# Editing a minibinder against a mushroom ricin B lectin domain protein

The surface covered by this binder was a patch of short strands and loops on a ricin B lectin domain-containing protein from Agaricus bisporus. Phenylalanines and other oily side chains lay there among acidic and small polar residues. The binder was a helical miniprotein of 69 residues.

Target sequence: MFQGLNQLIVLATLLSTGLGGFASPARRQAGLSVIKATELDPNVCADAGAGTVGTRVQFNSCNGGSSQLWMLDSAGAEQGLVFIRPLSDSSLCAGITGGDNVVTLLDAADCASNTDTTNWFPGDSETPAVGFLDGTCLTVDDNEGDSHPARVQSCIVNFDFTNTAGRQHIVISN

Starting binder sequence: MLTKEERKAIFFFFILMRFAKNNGLPPPDPSDEEDLKEWLKRNFEIFKEEYNVTYEQLVEVVEIVFGLL

This is the structural model for those sequences.
Amino acid sequence: MFQGLNQLIVLATLLSTGLGGFASPARRQAGLSVIKATELDPNVCADAGAGTVGTRVQFNSCNGGSSQLWMLDSAGAEQGLVFIRPLSDSSLCAGITGGDNVVTLLDAADCASNTDTTNWFPGDSETPAVGFLDGTCLTVDDNEGDSHPARVQSCIVNFDFTNTAGRQHIVISN
Amino acid sequence: MLTKEERKAIFFFFILMRFAKNNGLPPPDPSDEEDLKEWLKRNFEIFKEEYNVTYEQLVEVVEIVFGLL
């Protein structure tokens, strides 16, 4: 914790004090996004379920429904991190509290006070991993039968992300 | 606004740091780019095996991260 946190603090300080070549206002991501595990067969999509505080995020068969549509809000333009918010309630976000690795919908206060675990690196087809700046990745868990809870675990990737583990090979697209 | 290459380098850098911590590697001085490069060199065989990476690629990651200062 201390040594990993020290590196995070140094890099976060450097990023927040002026890494952007221009001063850009915070930008909302336009449109709605799908969060898909593209290397699993069948593909599964992150699903907000009931869309209320405390709902566990699941990866379910992709269905195009509103519970599988997300809004990405900039968490800090200079860091390239985002909040991942359910369509049902843009005040909530997907994240982690309480020291476990289970991804749930958090209320606005928890989203703001737990930024280490609510501000996501938003992967895409070139970097198909979604995770936190502590080296953990959004993961499709298979330990619960037919259910696929969303969890975070240490990232299993190669240097250029061409071999991201299939349960962590996750692409956000709109 | 960071480029996709810069974001990728930053993200991989933190993945690398977590892996090193989990394997008990003594950490480098976080404020010293040259210390970090020497640390990468000392530990390269572990990183090569895990990430299928060259030392030059790791140096490039460090240089991208520190060049954003």

Every structure and every verdict on binding here came from a computed prediction, and none was measured. Each design was made by editing the best one so far, called the parent sequence.

Design 1. Here was the deal with the Lys8 to Glu variant: it was predicted to bind far worse. In the binder's first helix, Lys8 had rested against target Phe161, and with glutamate there the binder found no reliable pose. A shorter, negative side chain may have covered that ring poorly while repelling nearby target acids. The edit was dropped.

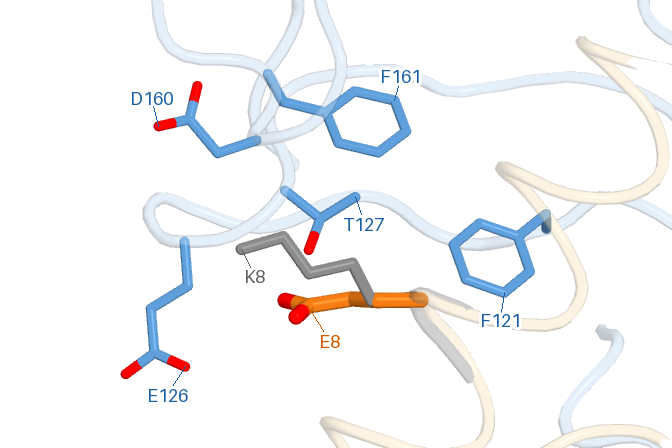
Lys8 to Glu, laid onto the parent pose near target Glu126, Asp160 and Phe161, with the old side chain gray, the new one orange and target residues blue. Throughout, dashed lines are the polar contacts of just the one model drawn; the discussion ignores those that don't recur across predictions.

Design 2. The Phe12 to Asp variant was classed as sharply lowering predicted affinity. Phe12, a helical turn further along, had touched target Phe159 and Phe161, whereas the variant could not be placed with confidence. A small charged group was probably a poor partner for those oily rings, and the parent sequence stood.

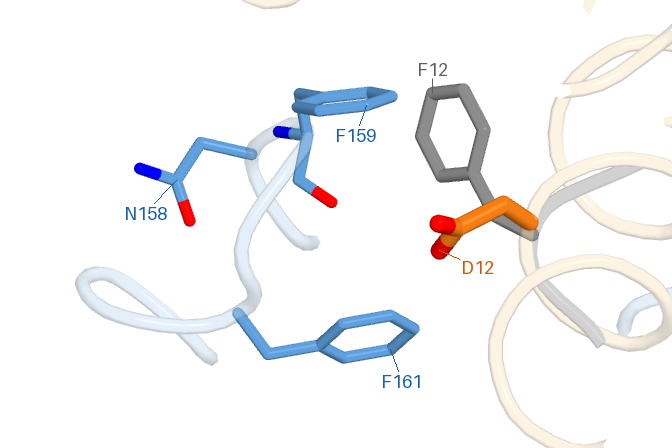
Phe12 to Asp, laid onto the parent pose beside target Asn158, Phe159 and Phe161.

Design 3. When Phe14 to Gly went into the binder, predicted affinity rose greatly. The first-helix phenylalanine had leaned on target Leu8 and Leu133, while glycine only grazed target Leu133, Asp134 and Gly135. Binder Arg7, Ile10 and Phe11 gained contacts with target Gln79, Leu133 and Phe132, respectively, though some packing was lost elsewhere. Glycine usually costs helix stability, but removing the bulky ring may have let this helix seat better. This became the parent sequence.

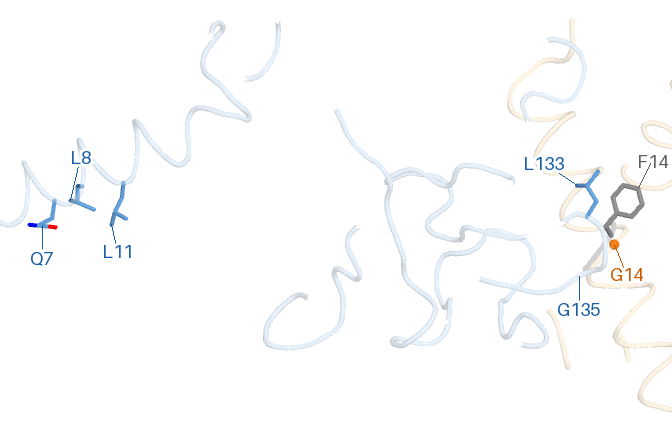
Phe14 to Gly, with target Leu8, Leu133 and Gly135.

Design 4. The story with Ile15 to Leu was much weaker predicted binding. From the first helix, Ile15 had fitted against target Gly135, Cys155, Val157 and Phe161. Leucine kept all but Phe161, and binder Arg7 and Phe11 lost their new contacts. Since these side chains are equally large and similarly oily, the position of the branch likely mattered. Isoleucine stayed.

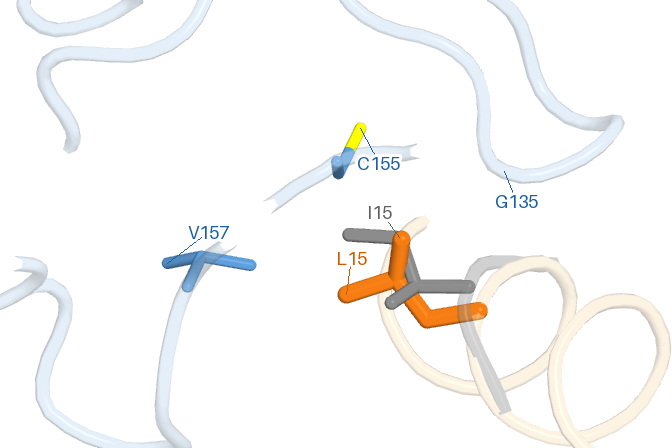
Ile15 to Leu near target Gly135, Cys155 and Val157, with the old binder laid onto the new pose.

Design 5. The variant pairing Asn52 to Lys with Gln57 to Asp was computed to be affinity-lowering. In a binder loop, Lys52 settled against target Asn158, which asparagine had only brushed. In the third helix, Asp57 touched target Phe159 as glutamine had. A charge beside that ring may have been costly, but neither edit was tested alone, and both were discarded.

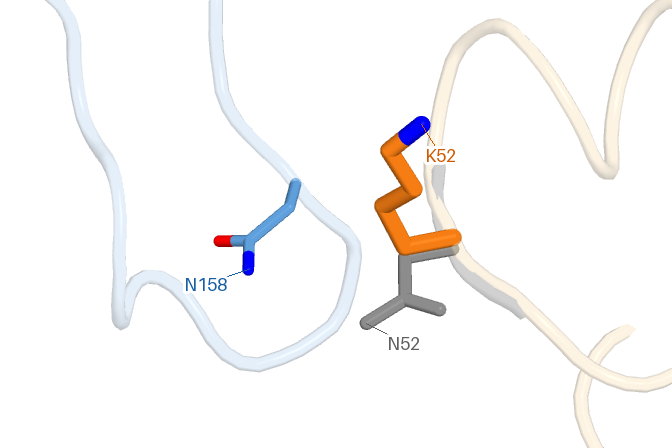
Asn52 to Lys, beside target Asn158.

Design 6. With Arg18 to Asn in the binder, predicted affinity roughly held. Arg18, in the first helix, had hydrogen bonded to target Ser154 and the backbone of target Asp134, and formed a salt bridge with the Asp134 side chain. Asparagine preserved the hydrogen bonds while losing the bridge and some packing, suggesting that the charge was dispensable. The parent sequence kept arginine.

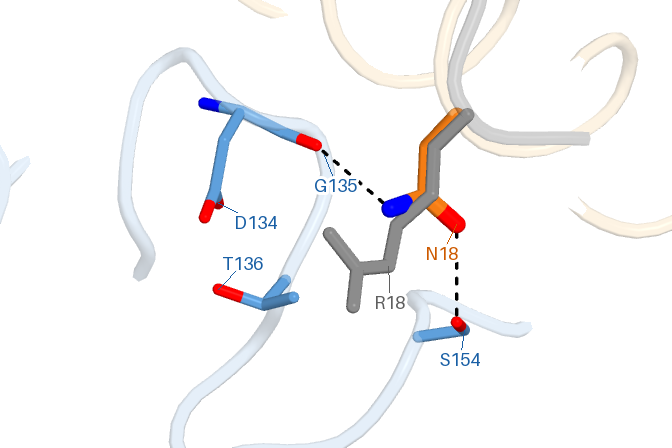
Arg18 to Asn, with target Asp134, Gly135, Thr136 and Ser154.

Design 7. Here was how Phe12 to Glu plus Gln57 to Lys turned out: it was predicted to bind worse. Both original residues had touched target Phe159. In a shifted pose, Glu12 met target Phe161 and Lys57 hardly reached target Asp160. Binder Leu58 picked up Phe159, apparently without making up the difference. The blame could not be divided between the edits, and neither was kept.

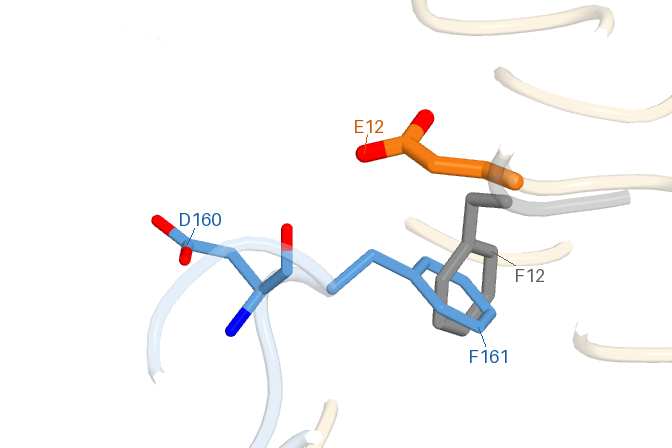
Phe12 to Glu near target Asp160 and Phe161, with the old binder laid onto the new pose.

Design 8. The variant carrying Arg7 to Phe and Ile10 to Phe was modelled as strongly affinity-lowering. In the first helix, Phe7 retained arginine's contacts with target Gln79 and Gly80 and added Phe121, while position 10 traded target Leu133 for Ile9. The pose moved, and binder Ile15 lost target Phe161. Together, the rings may have pulled the helix out of its seat. Both were dropped.

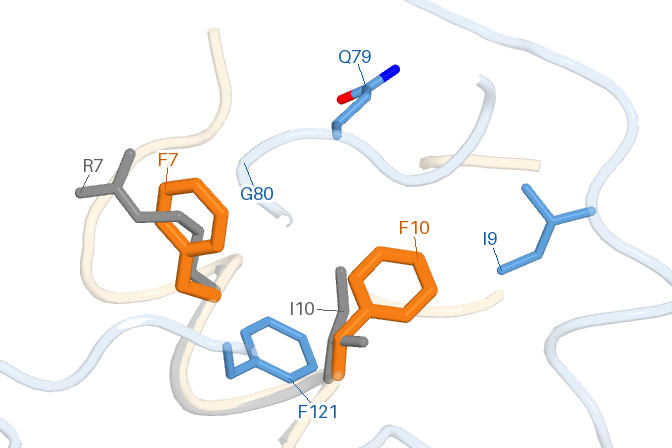
Arg7 to Phe and Ile10 to Phe near target Ile9, Gln79, Gly80 and Phe121, with the old binder laid onto the new pose.

Design 9. When Phe11 to Leu was introduced, predicted affinity fell steeply. The first-helix ring had nestled among target Phe121, Ala129, Gly131, Phe132 and Phe161, and no dependable pose emerged without it. Leucine is also hydrophobic, so this site probably needed the size and flat face of an aromatic ring. Phe11 remained.

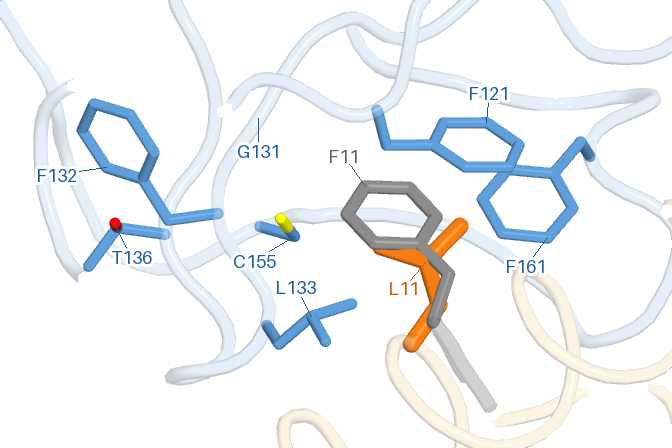
Phe11 to Leu, laid onto the parent pose among target Phe121, Gly131, Phe132 and Phe161.

Design 10. The deal with Ile10 to Arg was that it was predicted to bind better. Arginine maintained isoleucine's contact with target Leu133, adding a salt bridge to target Glu78 and a hydrogen bond to the backbone of target Gln79. The pose shifted, and binder Leu2 and Arg7 lost their packing against Glu78 and Gln79, respectively. A long carbon stem with a charged tip seemed to suit this boundary between oily and polar surface. This became the parent sequence.

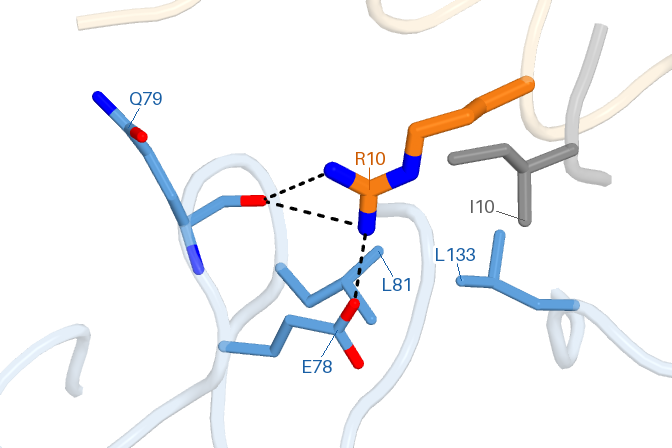
Ile10 to Arg, with target Glu78, Gln79, Leu81 and Leu133.

Design 11. The Phe12 to Ala variant was labelled affinity-lowering by the prediction. Alanine still touched target Phe159, but its neighbours rearranged. Binder Tyr51 and Leu58 gained packing there, while Gln57 lost its contact and Tyr51 lost its backbone hydrogen bond to Phe159. The larger ring may have helped organize this corner, and it was retained.

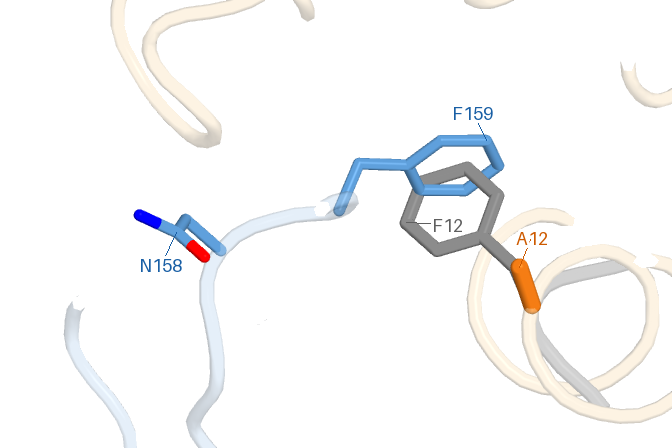
Phe12 to Ala, beside target Asn158 and Phe159.

Design 12. Once Ile15 to Tyr was in place, expected affinity dropped a long way. Isoleucine's fit against target Gly135, Cys155, Val157 and Phe161 gave way to an uncertain pose. Tyrosine was probably too bulky for a spot that, judging from leucine, was particular about shape. The parent sequence was unchanged.

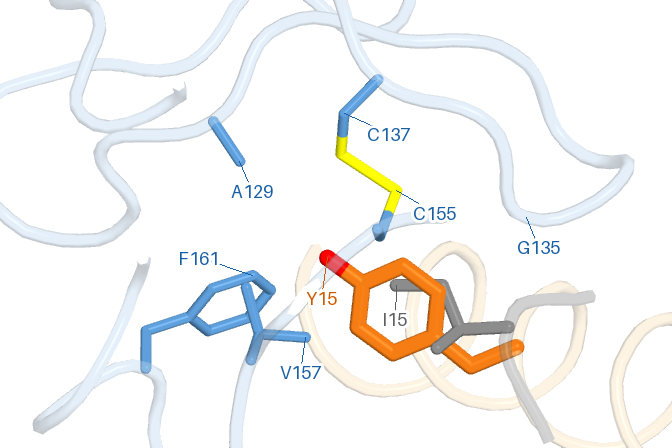
Ile15 to Tyr, laid onto the parent pose among target Gly135, Cys155, Val157 and Phe161.

Design 13. As for Met1 to Ser with Tyr51 to Phe, that variant was predicted to bind better. At the binder's tip, serine skimmed target Gln79 just as methionine had. In the second helix, Phe51 shed tyrosine's hydroxyl but kept the backbone hydrogen bond with target Phe159. The contacts did not explain the gain, and neither edit could claim it alone. Both entered the parent sequence.

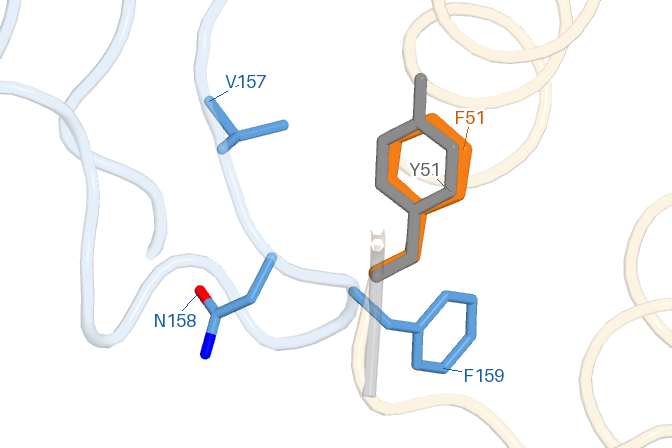
Tyr51 to Phe, with target Val157, Asn158 and Phe159.

Design 14. The Ser1 to Asn variant was computed to be roughly affinity-preserving. Either side chain made only glancing contact with target Gln79, consistent with a chain end that contributed little to the interface. Serine stayed.

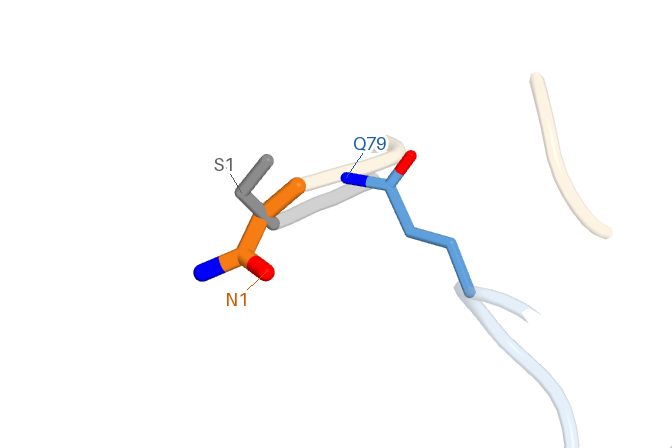
Ser1 to Asn, near target Gln79.

Design 15. When Glu50 to Lys went in, modelled affinity stayed about level. This second-helix position scarcely reached target Val157 before or after, so the reversed charge was probably too peripheral to matter. New contacts from binder Leu2 to target Glu78 and binder Phe11 to target Cys155 brought no clear benefit, and the edit was not carried forward.

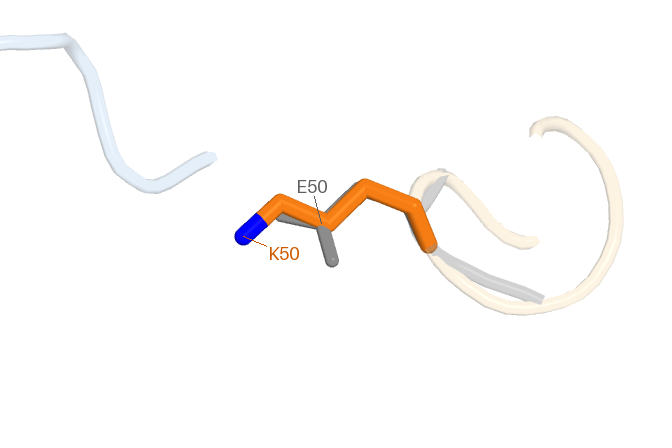
Glu50 to Lys, with no target residue near enough to draw.

The best design overall was Design 13, which carried Met1 to Ser, Ile10 to Arg, Phe14 to Gly and Tyr51 to Phe. It was predicted to bind far better than the start, with a confidently modelled interface.

Final binder sequence: SLTKEERKARFFFGILMRFAKNNGLPPPDPSDEEDLKEWLKRNFEIFKEEFNVTYEQLVEVVEIVFGLL

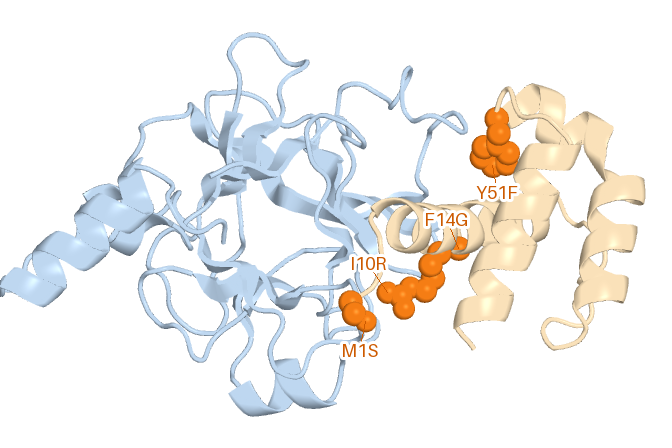
The final complex, with the target pale blue, the binder pale orange and side chains that differ from the start as orange spheres.

The predictions favored an interface carried by the binder's first helix. Its centre called for an aromatic ring at position 11 among target Phe121, Phe132 and Phe161, another at 12 against target Phe159, and isoleucine at 15 against target Cys155 and Val157. Lysine was preferred to glutamate at 8, and glycine did much better than phenylalanine at 14.

At the edges, the predictions favored arginine at binder position 10, reaching target Leu133 and the Gln79 backbone, although its salt bridge was absent from the final model. Position 18 accepted either arginine or asparagine as a hydrogen bond partner for target Asp134 and Ser154. Binder Val53, Gln57 and Val61 surrounded target Phe159, whose backbone paired with that of binder Phe51. The changes to avoid, by these predictions, were acids at 8 or 12, smaller side chains at 11 or 12, a different shape at 15, and rings at 7 and 10 together.